# Editing an antibody Fv against a Nosematidae thioltransferase

The target, a thioltransferase from Nosematidae: MCFKLNLKTKVQKNIMSKLQELINQKTTFILTMDKCSDTVKGLEILNNHKVDYISIKKEENPELVEDIIREYNFKYYPTIFINGEFIGGDKELNLYLNNK

The starting antibody Fv: VH: EVQLLESGGGLVQPGGSLRLSCAASGFELRTYAMSWVRQAPGKGLEWVSSISAYDVGIYYADSVKGRFTISRDNSKNTLYLQMNSLRAEDTAVYYCARAYVRGPPVSHDFDVWGQGTTVTVSS VL: QAVLTQPASLSASPGASASLTCTLRSGYDVDDYFIYWYQQKPGSPPQYLLRYYSDSAKQQGSGVPSRFSGSKDASANAGILLISGLQSEDEADYYCMIDDEDDAVFGGGTKLTVL

This is the structural model for those sequences.
């Protein structure tokens, strides 16, 4: 399970967060981390099940990363949502899709 | 009102078995990660086992692996802990606890606790 | 080699502040973990107080007064629970906890006495 040390980005906004927008639009997305074998596993699982998704890089989206850590206590990559619902990482995704 | 109520504790001899139950009310058990946490007399808290929302993952402390089994019956809204091969060091108050954060990954931000049920393992 | 170490006891006066520490074992970096805090009074189950990862990723338990707060001391590799404006009802046992992957790991607890 890949994770990033020490996320210190400060965000204080009075507008709807990117996370809330993705959830409200019922977006299917995977938050990826560079050089992460578990991210590769998550992508393979999604592709093998023919799930349509958006790939979002954590390195380019510090506000989204912070919002997910705050709301879900989940600091690991990949981070996967299906139709706006929090799934977790590649382990949870595999079990979720195979237990439907 | 959200509540958890444990039952099934008692006195048992070493090597014996016991099944604990935790009845949930005011919420649907299947959508939350649930855990068992124990506390030996005069000692601190020790995590025992967790089951994730939707039964995606099941986890045990090393001290109980192979002897204890966590499960739940969502139709009865009840969590269970089957305890086999009991030892004197398993003597404790056993609490069930609900994690606040929802979703398939297990978490341990226990916002709701039961009152506990006492297990005594003694000859 | 306990993963989390807490002092066994701490005393402080009413109205003062208490700073409770939770030190992670070598090999764990406090900056990588949510530090969870629980309060337990005699004869009662534990109650969730708060969790702290960073100032932007923290959460206060429902109904927990704002005089309870979390922080970290990276140089000591420790999580900190600060209780300001101590009241007699704050006398209790306090446990820290981390998620070590899918496992929960508790500290040994600190007994806080308010004299």
């Amino acid at each position: 399970m890949c994770f990033k040390l020490n996320l210190k980005t400060k965000v204080q906004k009075n507008i709807m967060s990117k996370l809330q927008e993705l959830i409200n639009q019922k977006t299917t997305f995977i938050l990826t981390m560079d050089k992460c074998s578990d991210t590769v596993k998550g992508l393979e699982i999604l592709n093998n099940h023919k799930v349509d998704y958006i790939s979002i890089k954590k390195e380019e989206n510090p506000e989204l990363v912070e919002d997910i850590i705050r709301e879900y206590n989940f600091k690991y990559y990949p981070t996967i949502f299906i139709n706006g619902e929090f799934i977790g990482g590649d382990k949870e995704l595999n079990l979720y899709l195979n237990n439907k | 009102e959200v509540q958890l109520l444990e039952s099934g504790g008692g006195l048992v001899q070493p090597g014996g078995s016991l099944r604990l139950s935790c009845a949930a009310s005011g919420f649907e058990l299947r959508t939350y990660a649930m855990s068992w946490v124990r506390q030996a007399p005069g000692k601190g808290l020790e995590w025992v086992s967790s089951i994730s929302a939707y039964d995606v993952g099941i986890y045990y402390a090393d001290s109980v692996k192979g002897r204890f089994t966590i499960s739940r019956d969502n139709s009865k809204n009840t969590l269970y802990l089957q305890m086999n091969s009991l030892r004197a060091e398993d003597t404790a108050v056993y609490y069930c606890a609900r994690a606040y954060v929802r979703g398939p990954p297990v978490s341990h931000d226990f916002d709701v606790w039961g009152q506990g049920t006492t297990v005594t393992v003694s000859s | 080699q306990a993963v989390l170490t807490q002092p066994a006891s701490l005393s402080a006066s009413p109205g003062a502040s208490a700073s409770l520490t939770c030190t992670l074992r070598s090999g764990y970096d406090v900056d990588d973990y949510f530090i969870y805090w629980y309060q337990q009074k005699p004869g009662s189950p534990p109650q969730y107080l708060l969790r702290y990862y960073s100032d932007s990723a923290k959460q206060q338990g429902s109904g927990v007064p704002s005089r309870f707060s979390g922080s970290k001391d990276a140089s000591a590799n420790a999580g900190i629970l600060l209780i300001s404006g101590l009241q007699s009802e704050d006398e209790a046992d306090y446990y820290c906890m981390i998620d070590d992957e899918d496992d929960a790991v508790f500290g040994g607890g600190t007994k806080l006495t308010v004299l």

Binder residues carry VH or VL, and all others belong to the target. Numbering is sequential along each chain.

VL meets the target's helical E66, I69 and R70 and the following loop at N73 and K75. CDR-H3 lies across that loop and the strand at F86 and I87, while CDR-H2 and CDR-L3 reach the helix bearing K91, E92 and L95.

Every structure and outcome here comes from computation, not measurement. Each variant is compared with the incumbent, the best design so far.

## VL D102→Y

Problem: Is VL D102→Y predicted to bind more tightly or more loosely than the starting design?

Solution: Neither; predicted binding is about equal. In CDR-L3, VL D102 forms a salt bridge with K91, whereas tyrosine only grazes K91 and E92. VL R51 also loses its hydrogen bond to the R70 backbone. These losses carry little apparent net cost, but the edit is not kept.

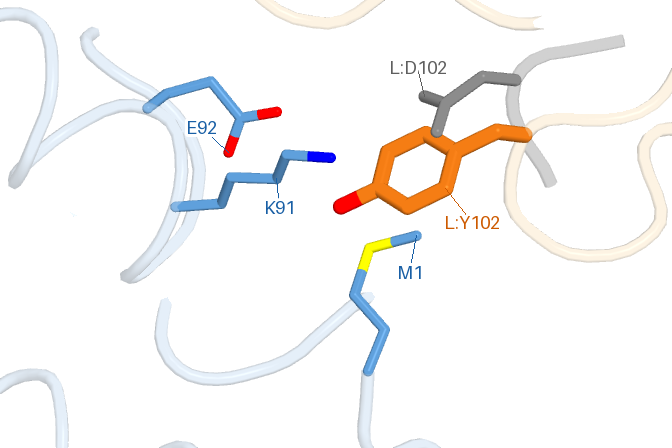
VL D102→Y near target K91 and E92, with the old side chain gray, the new one orange and target residues blue. Here and below, any dashes link polar atoms that lie close in one sampled model; the description keeps to bonds found in a majority of the models.

## VL D32→L

Problem: Is VL D32→L expected to enhance affinity, reduce it or leave it alone?

Solution: It is predicted to be affinity-neutral. This CDR-L1 position makes a backbone hydrogen bond to K75 as either aspartate or leucine, which may explain why the charge is dispensable. The incumbent stays.

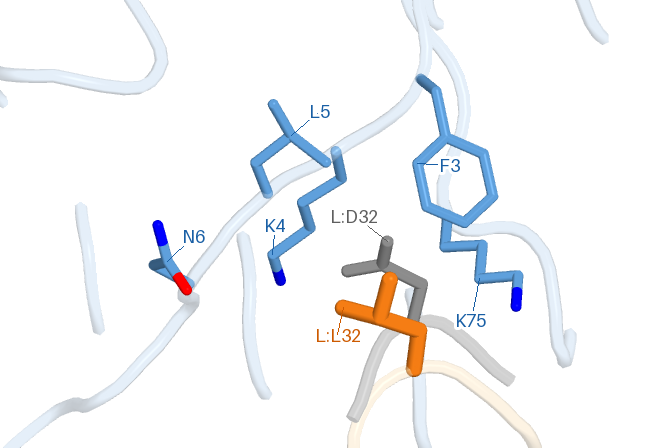
VL D32→L beside target K75 and the stretch from F3 to N6.

## VH P104→I + VH P105→W + VL D102→Y

Problem: Do these edits together give a better, worse or equivalent predicted binder?

Solution: A better predicted binder, and the new incumbent. In CDR-H3, VH P104 rests against I87 and E92, and VH P105 against F74, F86, I87, G88 and E92. Their replacements add main-chain pairing with the target strand: VH I104 hydrogen-bonds with F86 and I87, and VH W105 with I87. The isoleucine also extends its packing to Y96, while the tryptophan lies against F74, Y76, F86 and E92.

Meanwhile, VL Y102 trades the salt bridge for packing on K91 and E92 and a hydrogen bond to E92, and VH Y59 loses its hydrogen bond to K91. Proline lacks a backbone NH, so replacing it plausibly helps strand pairing, though this variant isolates no single edit.

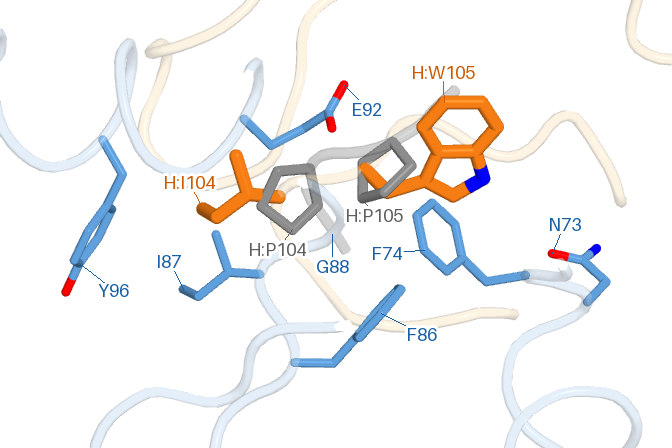
VH P104→I + VH P105→W among target F74, F86, I87, E92 and Y96.

## VL S54→T

Problem: Would VL S54→T likely compromise the modelled hold on the target?

Solution: Unlikely; the hold is predicted to tighten greatly, and this variant becomes the incumbent. Neither serine nor threonine at this CDR-L2 position touches the target steadily. Nearby, VL A57 gains packing against I69, while VL Y102 loses its packing against E92. Branched threonine might settle the loop, but the contacts do not explain so large a gain.

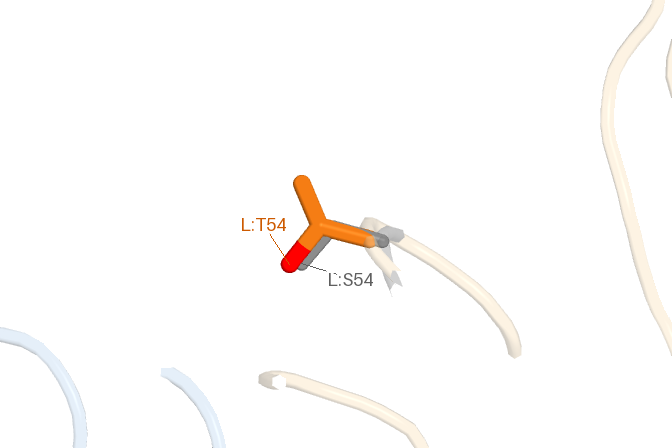
VL S54→T, with no target residue close enough to be drawn.

## VH I104→Y

Problem: Which better describes the prediction for VH I104→Y, a stronger binder or a weaker one?

Solution: A far weaker predicted binder, so isoleucine stays. Tyrosine still touches I87 and Y96 but loses the main-chain hydrogen bond with I87 and the packing against E92. VH V56 also parts from N99. The long ring probably fits poorly here and displaces the loop from the strand.

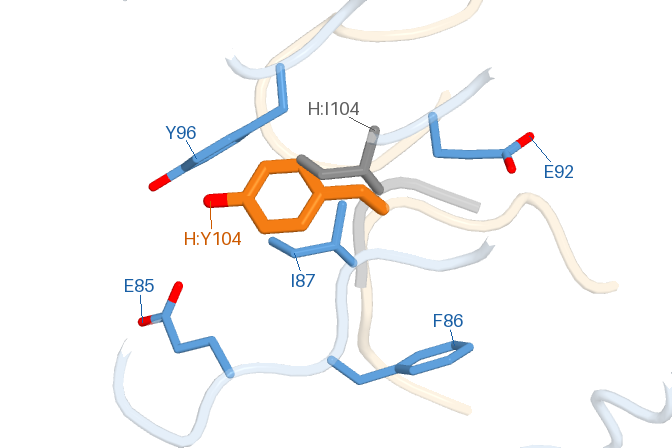
VH I104→Y with target E85, F86, I87, E92 and Y96.

## VL S56→N

Problem: Does VL S56→N leave the target bound more firmly in the prediction?

Solution: No, the computed hold is about as firm, and the incumbent stands. Either residue at this CDR-L2 position touches and hydrogen-bonds to E66 and makes a backbone hydrogen bond to R70, so both small polar side chains seem to serve. Elsewhere, VL Y102 regains packing against E92 and VL A57 loses I69.

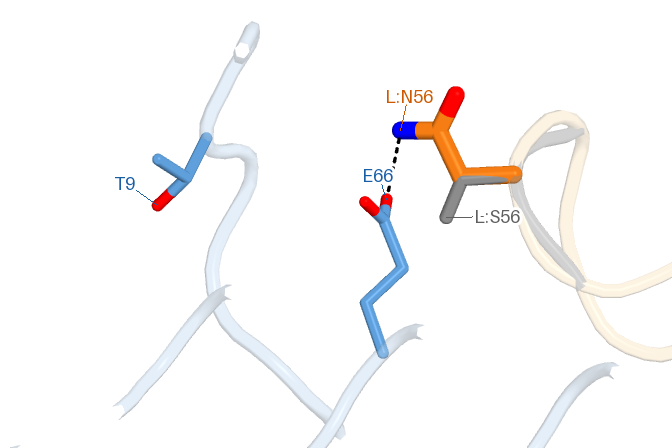
VL S56→N near target T9 and E66, with the old binder laid onto the new pose.

## VH V56→Y

Problem: Should we expect tighter or looser binding from VH V56→Y?

Solution: Much looser predicted binding, so valine is retained. In CDR-H2, VH V56 sits against L95 and N99. Tyrosine keeps both and adds Y96, so the contacts alone do not explain the drop. Perhaps the ring is too bulky to lie comfortably against this helix. Touching more of the target need not mean fitting it better.

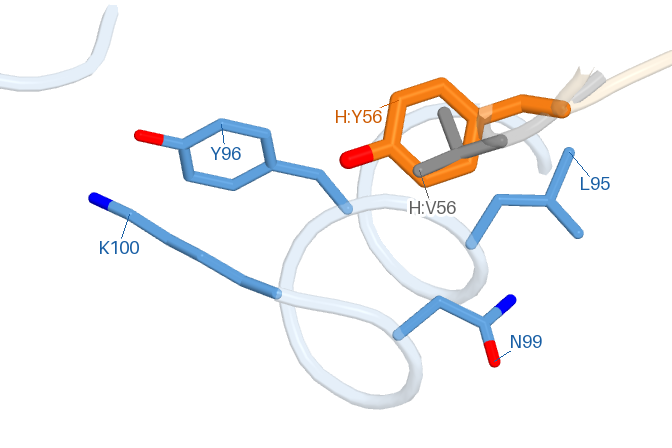
VH V56→Y beside target L95, Y96, N99 and K100.

## VH V56→A + VH I104→Q + VL D32→W

Problem: Is this combination predicted to be affinity-enhancing, affinity-reducing or affinity-neutral?

Solution: Strongly affinity-reducing in the prediction, and it is dropped. VH A56 only brushes L95 and N99, where valine packs. VH Q104 preserves the main-chain bond with I87 and the contacts with I87, E92 and Y96, and VL W32 preserves the backbone bond to K75. Elsewhere, VH V101 loses F86 and VL Y102 gains packing against E92.

Thinner packing on the helix could be responsible, as could a polar amide against nonpolar I87 or the bulk of tryptophan. Their effects cannot be separated here.

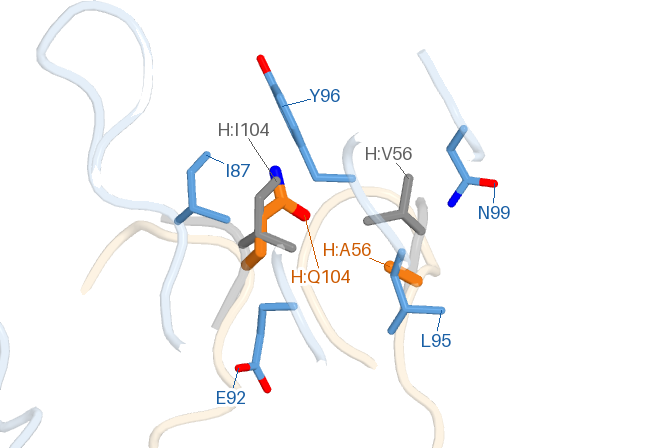
VH V56→A + VH I104→Q with target I87, E92, L95, Y96 and N99.

## VL Y102→D

Problem: Does restoring aspartate with VL Y102→D make a better, worse or equivalent predicted binder?

Solution: A better one by prediction, and it becomes the incumbent. Tyrosine's packing against K91 and hydrogen bond to E92 give way to a salt bridge with K91, despite the like charge of E92 nearby. VL R51 also gains a hydrogen bond to N73.

Aspartate and tyrosine tie in the starting design, so the preference apparently depends on the rest of the binder. This also suggests that the earlier triple edit owes its gain to the CDR-H3 pair.

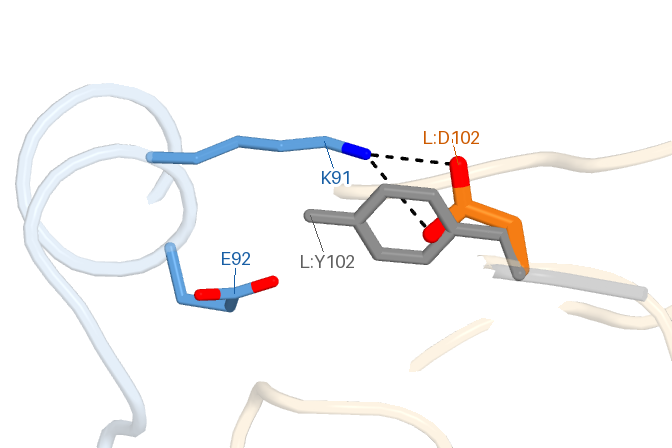
VL Y102→D next to target K91 and E92.

## VL R51→S

Problem: Is VL R51→S likely to loosen the computed grip?

Solution: Yes, the predicted grip weakens, and arginine stays. From the framework, VL R51 reaches out to hydrogen-bond with the R70 backbone and with N73, against which it also lies. Serine makes no lasting contact, presumably because it is too short. VH V101 meanwhile gains N73 and loses F86.

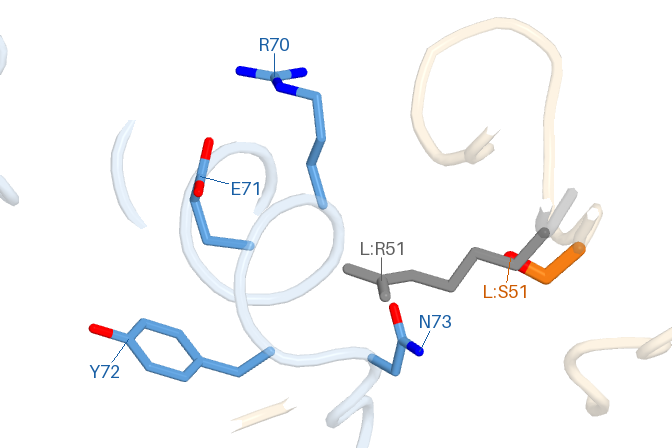
VL R51→S with target R70, E71, Y72 and N73.

## VL A57→S

Problem: Is VL A57→S modelled as a stronger or a weaker binder than the incumbent?

Solution: It is modelled as weaker and is not kept. In CDR-L2, VL A57 nestles against I69 and R70, while serine retains only R70. A hydroxyl probably suits the hydrocarbon side chain of I69 less well than a plain methyl does.

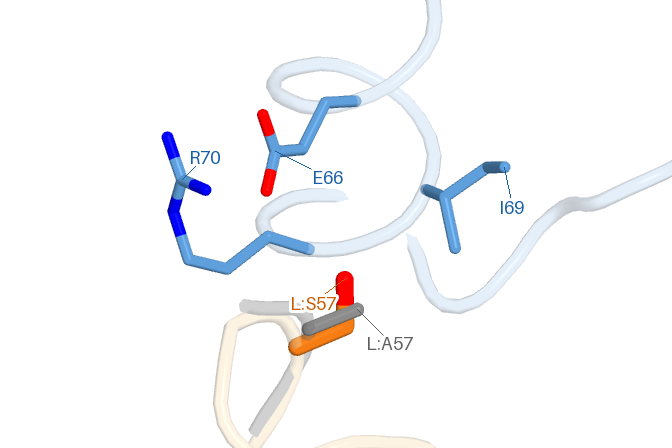
VL A57→S beside target E66, I69 and R70.

## VL Y53→V

Problem: Would the target be held more firmly with VL Y53→V, as predicted?

Solution: No, the predicted hold is far less firm, and the incumbent remains. VL Y53 in CDR-L2 lies against I69 and K75. With valine, the complex cannot be placed reliably, so there are no new contacts to interpret. A reasonable inference is that valine cannot cover the surface that the ring spans.

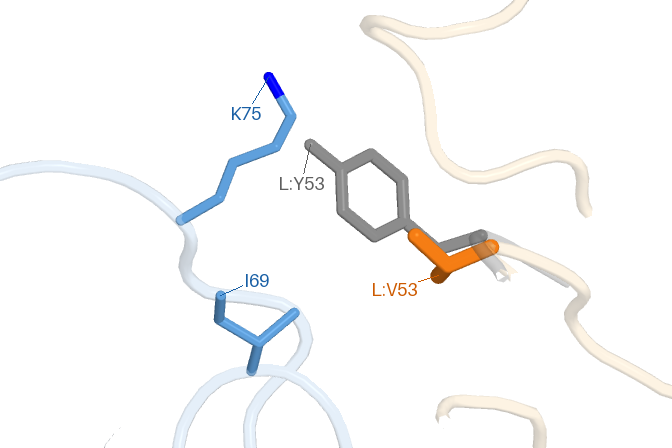
VL Y53→V near target I69 and K75, with the variant laid onto the earlier design's pose.

## VL R51→G

Problem: Does VL R51→G tighten or loosen predicted binding?

Solution: Predicted binding loosens, and the edit is set aside. Glycine gives up arginine's contacts with R70 and N73. VL Y36 now packs against N73 and VL Q59 hydrogen-bonds to it, apparently without making up the loss. As with serine, the missing reach is the likely cause.

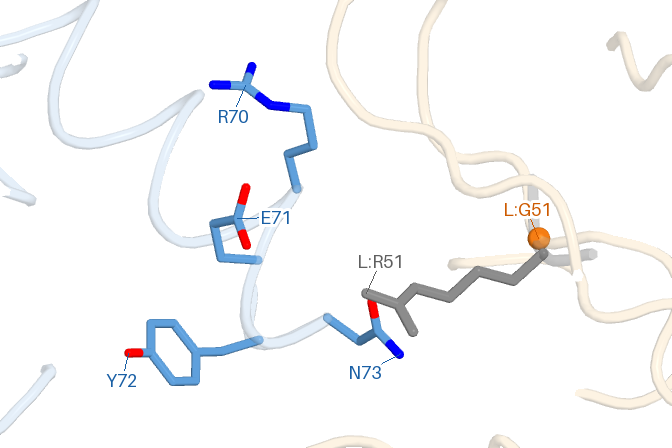
VL R51→G with target R70, E71, Y72 and N73.

## VH G103→Y + VH I104→K + VL R51→H

Problem: How should these edits be classed for predicted affinity: enhancing, reducing or neutral?

Solution: They sharply reduce predicted affinity, so the incumbent holds. Beforehand, VH G103 in CDR-H3 skims F86 and I87, VH I104 pairs with the strand, and VL R51 bonds to R70 and N73. Afterwards, no trustworthy arrangement of the complex emerges. Added bulk, a charge beside I87 and the loss of arginine are all plausible causes, and none can be singled out.

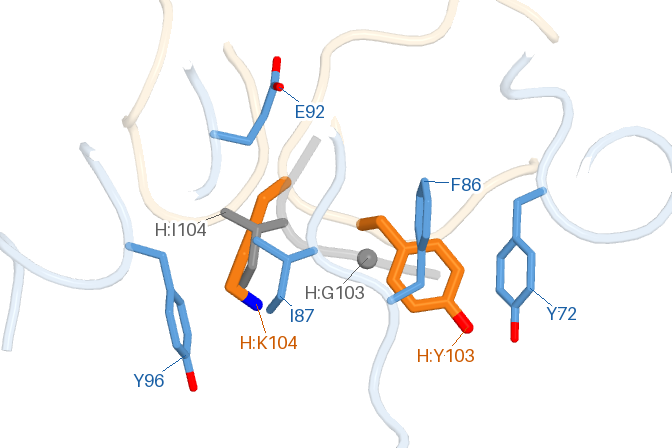
VH G103→Y + VH I104→K among target Y72, F86, I87, E92 and Y96.

## VL K58→T

Problem: Is the expected binding of VL K58→T better, worse or equivalent?

Solution: Equivalent, by prediction, and the incumbent is unchanged. Lysine and threonine alike make only glancing contact with R70, which suggests that this CDR-L2 side chain contributes little directly.

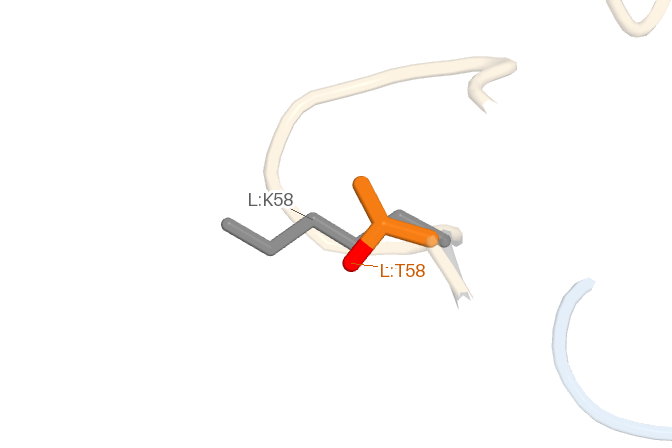
VL K58→T, with no target residue near enough to be drawn.

## What the target asks of a binder

The best design overall carries VH P104→I + VH P105→W + VL S54→T. It is predicted to bind far better than the start, with a confidently modelled interface.

Its sequence: VH: EVQLLESGGGLVQPGGSLRLSCAASGFELRTYAMSWVRQAPGKGLEWVSSISAYDVGIYYADSVKGRFTISRDNSKNTLYLQMNSLRAEDTAVYYCARAYVRGIWVSHDFDVWGQGTTVTVSS VL: QAVLTQPASLSASPGASASLTCTLRSGYDVDDYFIYWYQQKPGSPPQYLLRYYTDSAKQQGSGVPSRFSGSKDASANAGILLISGLQSEDEADYYCMIDDEDDAVFGGGTKLTVL

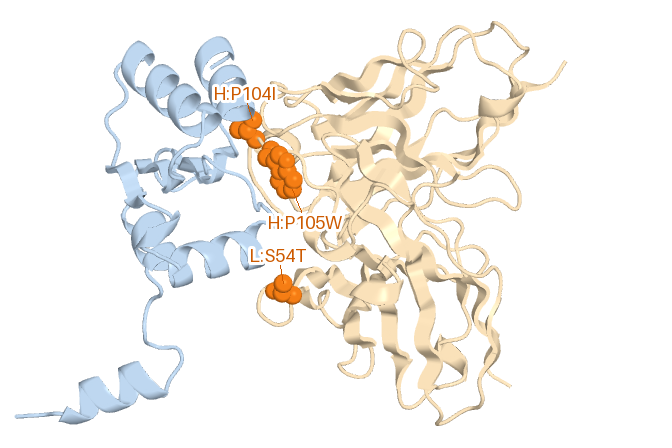
The whole final complex, with the target pale blue, the binder pale orange and side chains that differ from the start as orange spheres.

Along the target strand, the predictions favor a CDR-H3 that pairs its backbone with I87 and packs hydrophobic side chains around it: VH I104 toward I87 and Y96, and VH W105 toward F74 and F86. On the adjoining helix, they favor compact VH V56 against L95 and N99 and, in this setting, acidic VL D102 opposite K91.

Around I69 and N73, they favor aromatic VL Y53, small nonpolar VL A57 and the long, hydrogen-bonding VL R51. VL T54 is preferred despite having no steady contact. VL F34, VL Y36 and VH V101 also line the interface, though no variant tests them.

The predictions tolerate VL D32→L, VL S56→N and VL K58→T, each of which preserves that position's contacts. They argue against tyrosine at VH 56 or VH 104, a hydroxyl at VL 57, and short side chains at VL 51 or VL 53.